Binding a mixed hydrophobic and polar site on a Phytomonas cytochrome b5 domain

A binder for this site has to cover exposed nonpolar side chains that lie among charged groups and backbone hydrogen-bonding partners. Burying the former releases water favorably, while burying the latter costs energy unless the binder replaces their bonds to water. The target is a cytochrome b5 heme-binding domain-containing protein from an unclassified Phytomonas, and the sequence may represent only one domain.

Target: MDDPSKIAFTLQDIRERLAKNKKHCVVIIHGLVCDLTNYVNEHPGGVDVLYRNNGKDVTSVFDALHSRSTRRSVQKWAIGHLVEPSLESDSTCSGLSTQQK

Starting minibinder: MNMFYDYLNSKKSISVKELIDALEIMRDYLLKEIRKAKSLKERQKLLNFFYQVVVAFMMKFGKSFSPKEIKEIRISYHKNYRKLKKLIKKLQSQ

Here is the predicted structure of the unmutated complex.
């Protein structure tokens, strides 16, 4: 399996992934893009809450509601990490700016 | 039941203390409803309602809490969840 720290997703990448397969469930936890698709039917809180929050950052929910064991296991669902569009971080840099995108 | 979502929707911000107090009020309400319910299925729906409302609070306000505050909320959530689940188990054995 590829190292999630080396695989970058934008929010648009996540949306496109979800549009291609309606059964997919992907959330963001601590900046990790987590594919929960094979986990949804085992989730103690039910499938509806996961699909209702599909594509969203659920870090605070995850940290507040889950056991230490589960919180330490987040890497097992990770397929990559989230990167922000450059517009939000369009700091023209007070000196030089080479950021895009 | 909508009163907890109405409270959530009326708030622009919430402190940890306000959130924990809300969880305790919801717990007390749900303990009463669990005793009134006539089936395990309905009691499980009430337990899941507690979970769903807390998810909604954390989706709306969770980014404003520090790690220490998140831990306080987690302790409160599980304490209250266990109380609800314990009552359901007790009534199931009767």
């Amino acid at each position: 399996m590829d190292d999630p720290s080396k695989i970058a997703f934008t929010l648009q990448d996540i949306r496109e992934r979800l549009a291609k397969n309606k059964k997919h469930c992907v959330v963001i936890i601590h900046g990790l893009v987590c594919d929960l698709t094979n986990y949804v039917n085992e989730h103690p809180g039910g499938v509806d809450v996961l699909y209702r929050n599909n594509g969203k950052d659920v870090t605070s929910v995850f940290d507040a509601l889950h056991s230490r064991s589960t919180r330490r296991s987040v890497q097992k669902w990770a397929i990559g990490h989230l990167v922000e569009p450059s517009l939000e971080s369009d700091s023209t840099c007070s000196g030089l700016s080479t950021q895009q995108k | 039941m909508n009163m907890f979502y109405d409270y959530l929707n009326s708030k622009k911000s919430i402190s940890v203390k306000e959130l924990i107090d809300a969880l305790e009020i919801m717990r007390d309400y749900l303990l009463k409803e669990i005793r009134k319910a006539k089936s395990l299925k309905e009691r499980q729906k009430l337990l899941n309602f507690f979970y769903q409302v807390v998810v909604a609070f954390m989706m709306k306000f969770g980014k404003s809490f520090s790690p220490k505050e998140i831990k306080e909320i987690r302790i409160s959530y599980h304490k209250n969840y266990r109380k609800l689940k314990k009552l359901i188990k007790k009534l199931q054995s009767q």

The 94-residue binder uses helices 3 and 4 to cover the target's V49, V61, A64 and L65, which are bordered by polar residues including R52, N53, S60 and D63. Every structure and every change in binding described here is a computed prediction, not a measurement. Each design is compared with the current lead, initially the starting sequence.

1. Y77D, in helix 4, is predicted to bind worse. Both side chains reach the target's L65, but aspartate offers a small charged group where tyrosine offers a broad ring. The leucine probably favors the more hydrophobic partner.

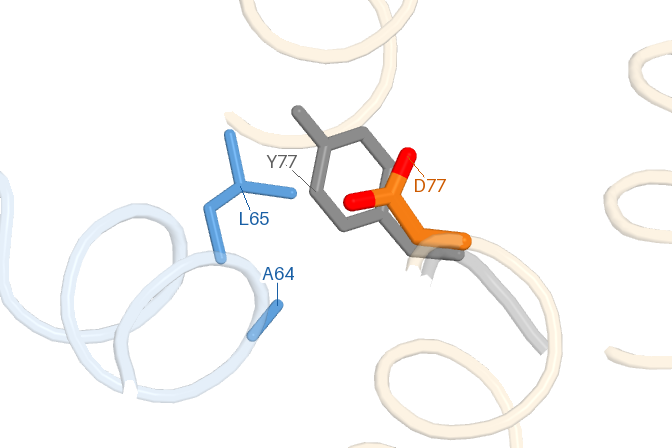
Y77D beside A64 and L65, with the old side chain gray, the new one orange and target residues blue. The close-ups each come from a single predicted structure, whose polar contacts are dashed; a bond that most other predictions lack is treated as absent in the text.

2. R74M, in helix 4, is computed to be strongly unfavorable. The arginine hydrogen-bonds to the backbone of target D63 and lies against A64 and R71, despite sharing R71's charge. The variant cannot be placed reliably, but methionine's inability to donate that hydrogen bond is a plausible cause.

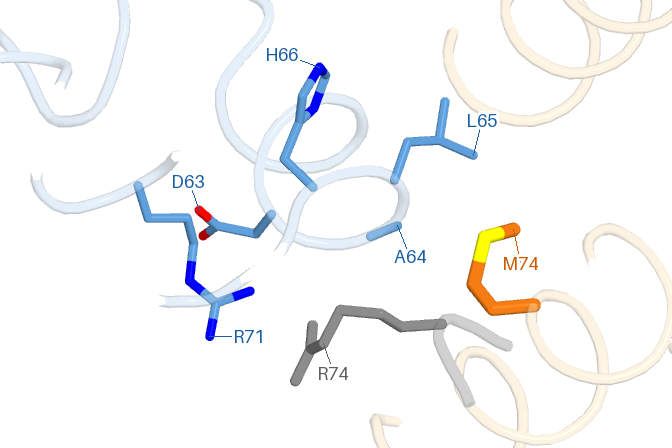
R74M with target residues D63, A64 and R71.

3. V55M, in helix 3, comes out far behind in the prediction. The compact valine sits against the target's V49 and V61. No dependable complex emerges with methionine, whose longer chain may not fit this space.

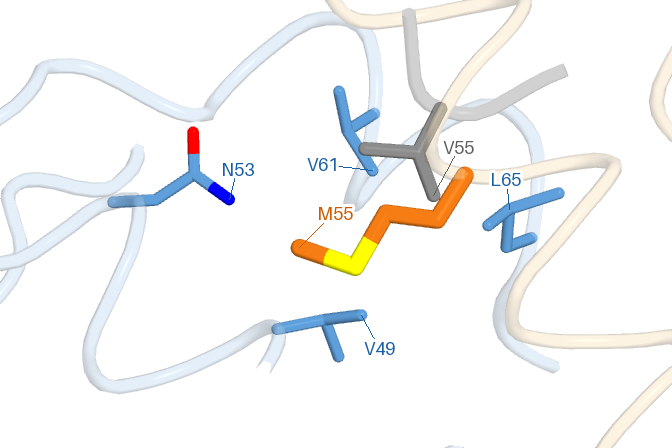
V55M with target residues V49, V61 and L65.

4. R74Q is disfavored by the calculation. Glutamine keeps the D63 backbone bond and the A64 contact and adds a bond to the backbone of target H66, while binder Y51 gains a hydrogen bond and contact with target H43. Contact with R71 is lost. The results at 74 suggest that a hydrogen-bond donor helps and that arginine's reach adds something more.

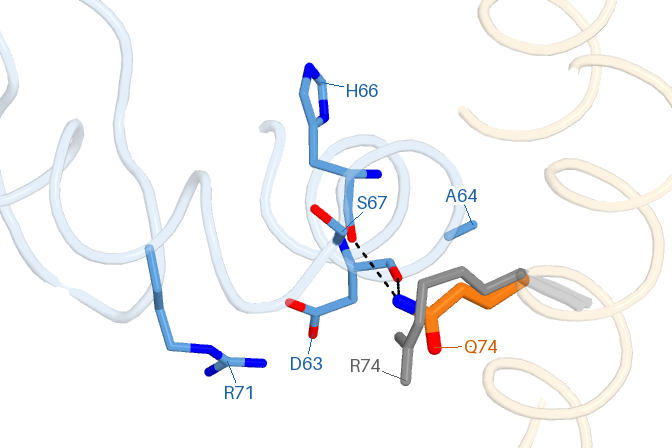
R74Q with target residues D63, A64, H66 and R71.

5. M58K, in helix 3, is predicted to bind much worse. Methionine rests on the target's S60, V61 and A64. The lysine variant has no trustworthy binding geometry, possibly because it would bury a charge on a largely nonpolar patch.

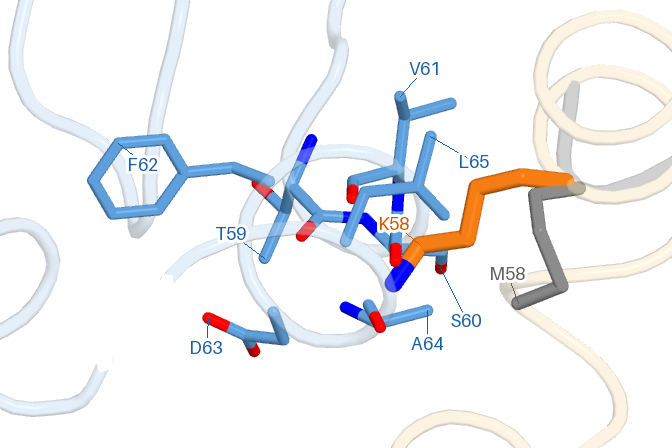
M58K, laid onto the earlier design's pose, near target S60, V61 and A64.

6. H78M, in helix 4, is computed to be favorable. Histidine's hydrogen bond to the backbone of target L65 gives way to methionine's contact with H66, and binder N48 gains a bond to the backbone of target G45. Nonpolar contact may be worth more here than the original polar bond, although the distant change could contribute. H78M is carried forward in the current lead.

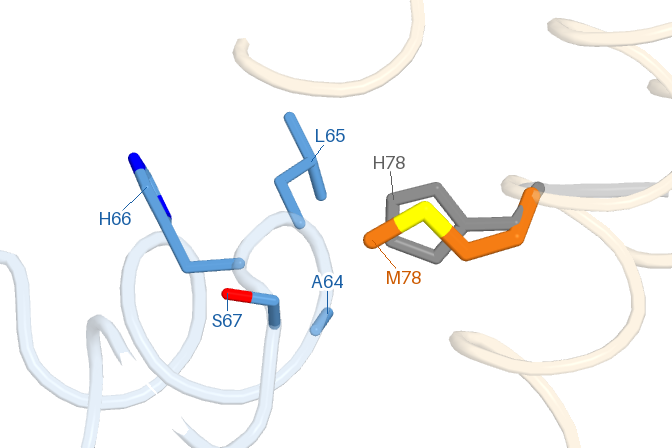
H78M with target residues L65, H66 and S67.

7. Q52Y, in helix 3, scores below the current lead in the prediction. Glutamine has no persistent target partner at this stage, whereas tyrosine reaches V49. However, binder N48 loses its bond to G45, so accommodating the ring may cost more than its new contact returns.

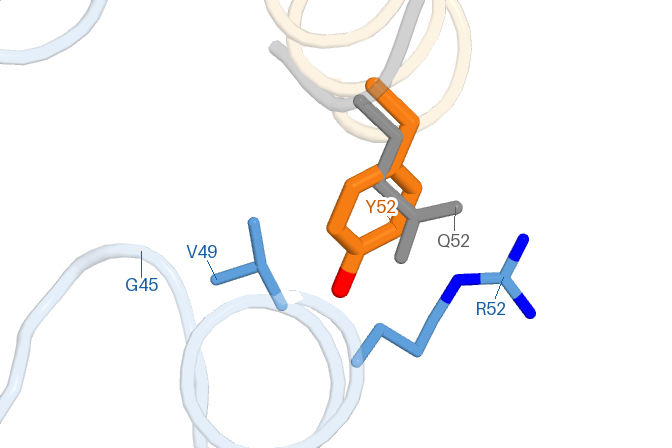
Q52Y with target residues G45, V49 and R52.

8. M58R is strongly disfavored by the calculation. As with lysine, the variant's placement is too uncertain to interpret. Both results suggest that the patch methionine covers, target S60, V61 and A64, tolerates a positive charge poorly.

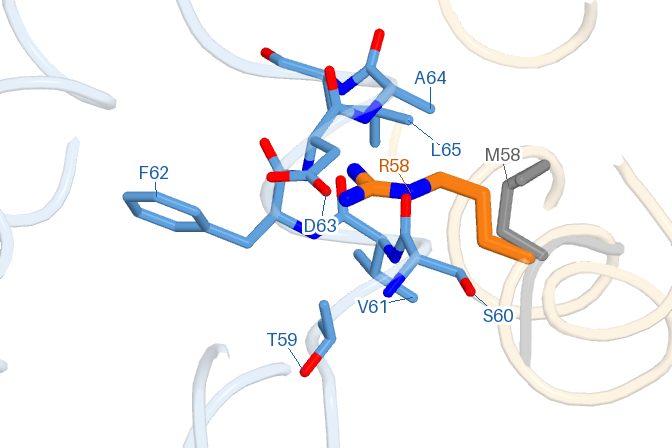
M58R, laid onto the earlier design's pose, near target S60, V61 and A64.

9. Y51H, in helix 3, comes out behind in the prediction. Tyrosine spans the target's H43, G45, V49 and L65, while histidine only grazes the last three. Binder N48 also loses its bond to G45. The smaller, more polar ring apparently covers too little of this surface.

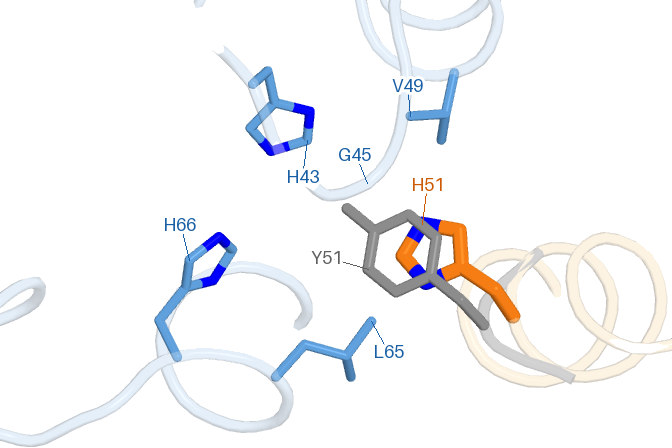
Y51H with target residues H43, G45, V49 and L65.

10. K63L, in helix 3, is computed to be unfavorable. Lysine and leucine both just brush the target's S60, so the contacts do not explain the difference. This peripheral position may prefer a charged, well-hydrated side chain.

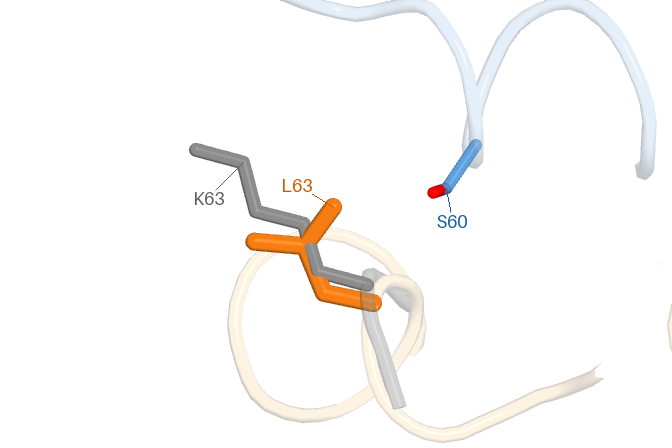
K63L with target residue S60.

11. M59W, in helix 3, is predicted to bind much worse. Methionine lies along the target's N53, K56, V58 and V61, and tryptophan retains only K56. Binder I70 gains contact with S60, but the N48 bond to G45 disappears. The rigid, bulky ring probably cannot follow this surface.

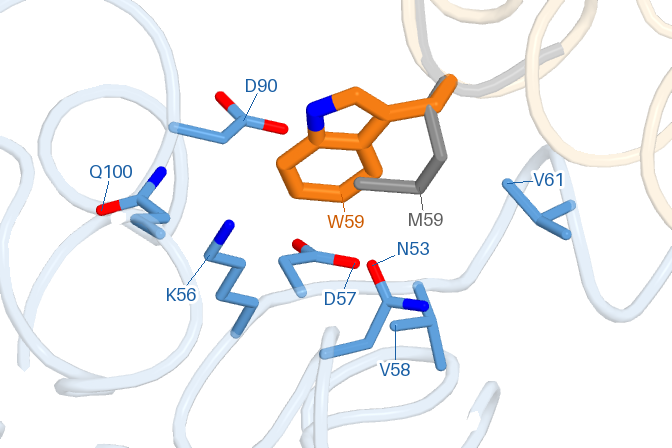
M59W, with the old binder laid onto the new pose, near target N53, K56, V58 and V61.

12. M59E is predicted to bind much better. Glutamate trades methionine's nonpolar contacts for a salt bridge with target R52 and a hydrogen bond to N53. Elsewhere, binder Q52 bonds to the G45 backbone as N48 lets go, and I70 meets S60, while Y51 loses contact with V49 and V55 with V61. The well-placed polar interactions seem to outweigh these losses. M59E joins H78M in the current lead.

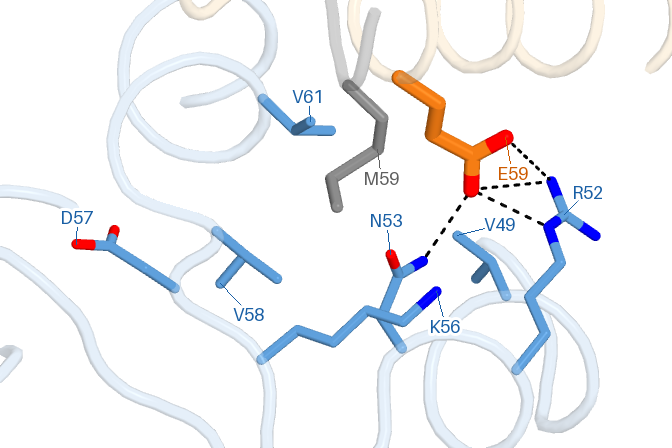
M59E with target residues R52, N53, K56 and V61.

13. Y51H, now in the background containing E59, scores far below the current lead in the prediction. Tyrosine's firm contacts with target G45 and L65 become marginal with histidine. The larger ring appears to matter even after the interface has shifted away from V49 at this position.

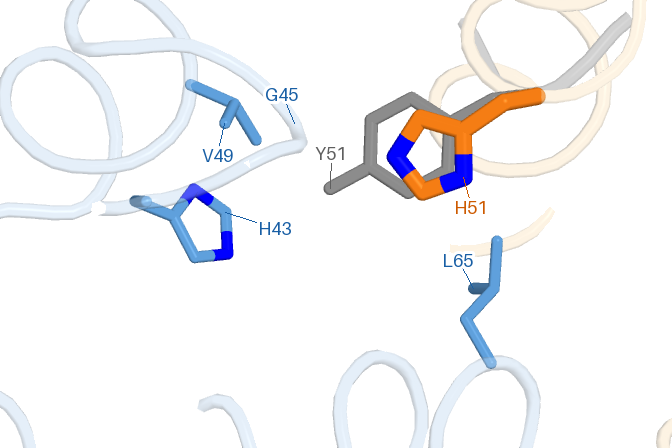
Y51H with target residues G45 and L65.

14. M78L leaves predicted binding essentially unchanged. Methionine's contact with target H66 becomes a light touch along L65, H66 and S67, and binder M58 gains contact with L65. Either nonpolar side chain seems to serve here, and the current lead keeps methionine.

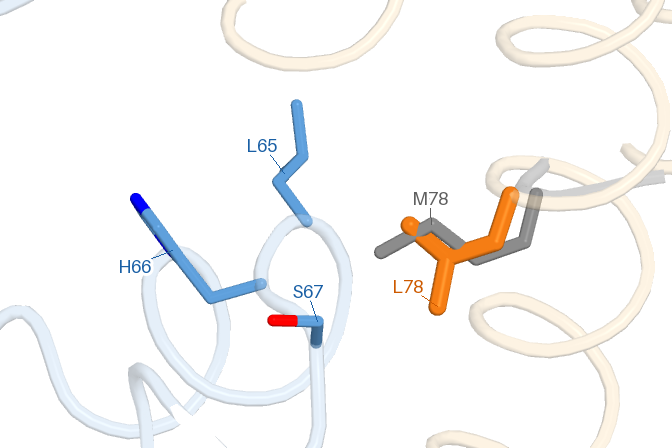
M78L with target residues L65, H66 and S67.

15. N48A, in helix 3, is disfavored by the calculation. In the current lead, asparagine only skims the target's G45, and alanine makes no lasting contact. So small a contact change does not clearly account for the result.

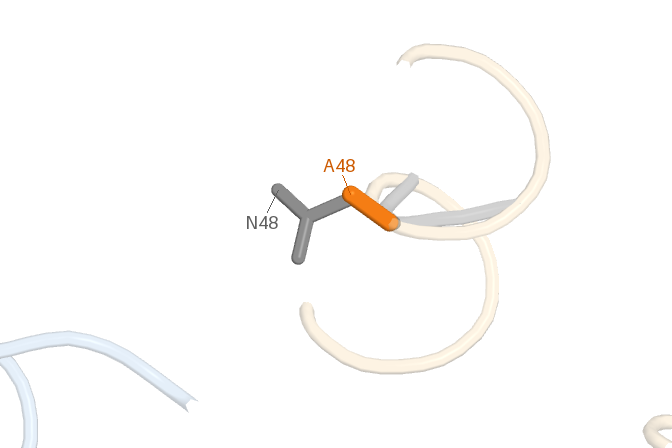
N48A, with the old binder laid onto the new pose and no target residue close enough to be drawn.

16. K63R comes out level with the current lead in the prediction. Both side chains sit at the fringe of target D57 and S60. Together with the leucine result, this suggests a preference for positive charge or polarity more than for one shape. Lysine stays.

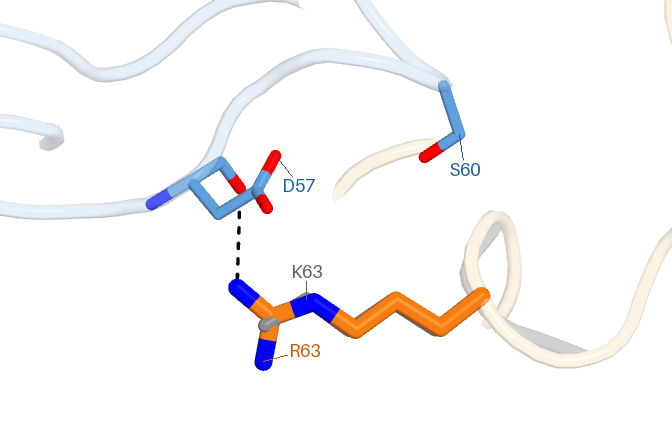
K63R with target residues D57 and S60.

17. Q52D is computed to be strongly unfavorable. Glutamine now hydrogen-bonds to the backbone of target G45, whereas aspartate finds no stable partner. Aspartate is shorter and lacks an amide donor, which probably explains why the bond is lost.

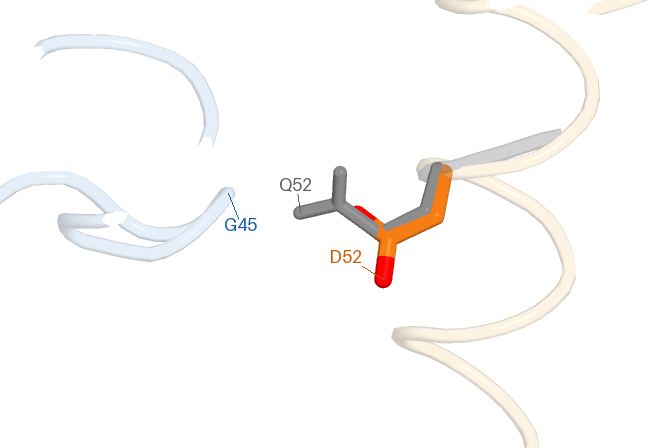
Q52D, with the old binder laid onto the new pose, near target G45.

18. E59D comes out far behind in the prediction. Aspartate keeps the charge but loses the salt bridge to target R52 and the hydrogen bond to N53, making only faint contact with N53 and V61. Renewed contact of binder V55 with V61 and a backbone bond from G62 to S60 do not compensate. One methylene less apparently leaves the carboxylate short of its partners.

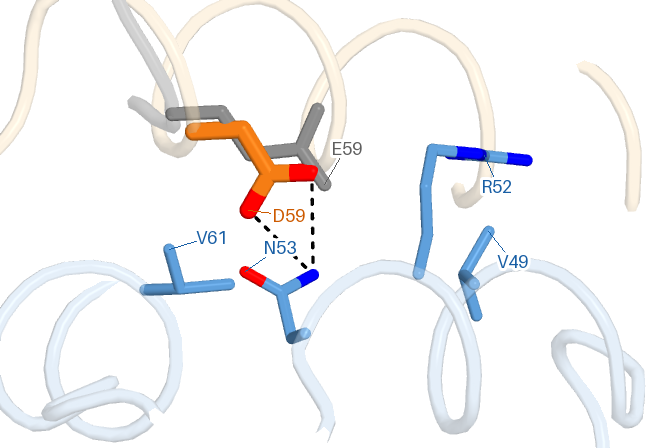
E59D with target residues R52, N53 and V61.

The best design overall is M59E+H78M. It has a confidently modelled interface and is predicted to bind much better than the start.

Final minibinder: MNMFYDYLNSKKSISVKELIDALEIMRDYLLKEIRKAKSLKERQKLLNFFYQVVVAFMEKFGKSFSPKEIKEIRISYMKNYRKLKKLIKKLQSQ

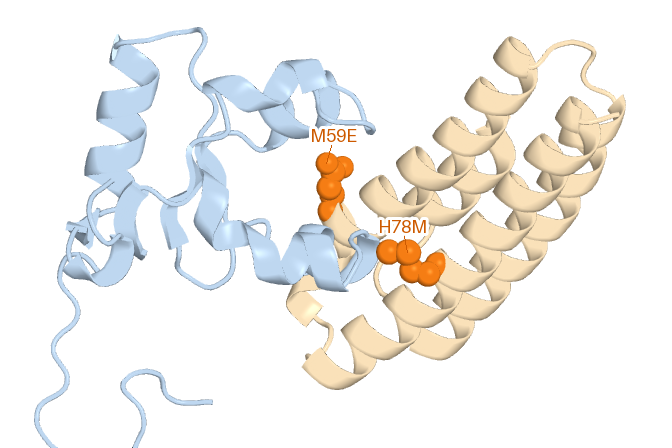
The whole final complex, with the target pale blue, the binder pale orange and the side chains that differ from the start as orange spheres.

The predictions favor a hydrophobic center on this target. Binder Y51, V54, V55 and Y77 surround target L65, and M58 and I70 cover the surface around A64. Among the residues tested, the preferences are tyrosine at 51 and 77, compact valine at 55 and uncharged methionine at 58. Methionine or leucine suits 78, beside target H66.

Around that center, the predictions favor polar side chains with enough reach: glutamate at 59 for target R52 and N53, glutamine at 52 for the G45 backbone, and arginine at 74 for the D63 backbone. Lysine or arginine at 63 and asparagine at 48 are also preferred, for less clear reasons. The calculations advise against charges at 58 and 77, a smaller ring at 51, added bulk at 52, 55 or 59, and shortening the side chains that make the hydrogen bonds and salt bridge.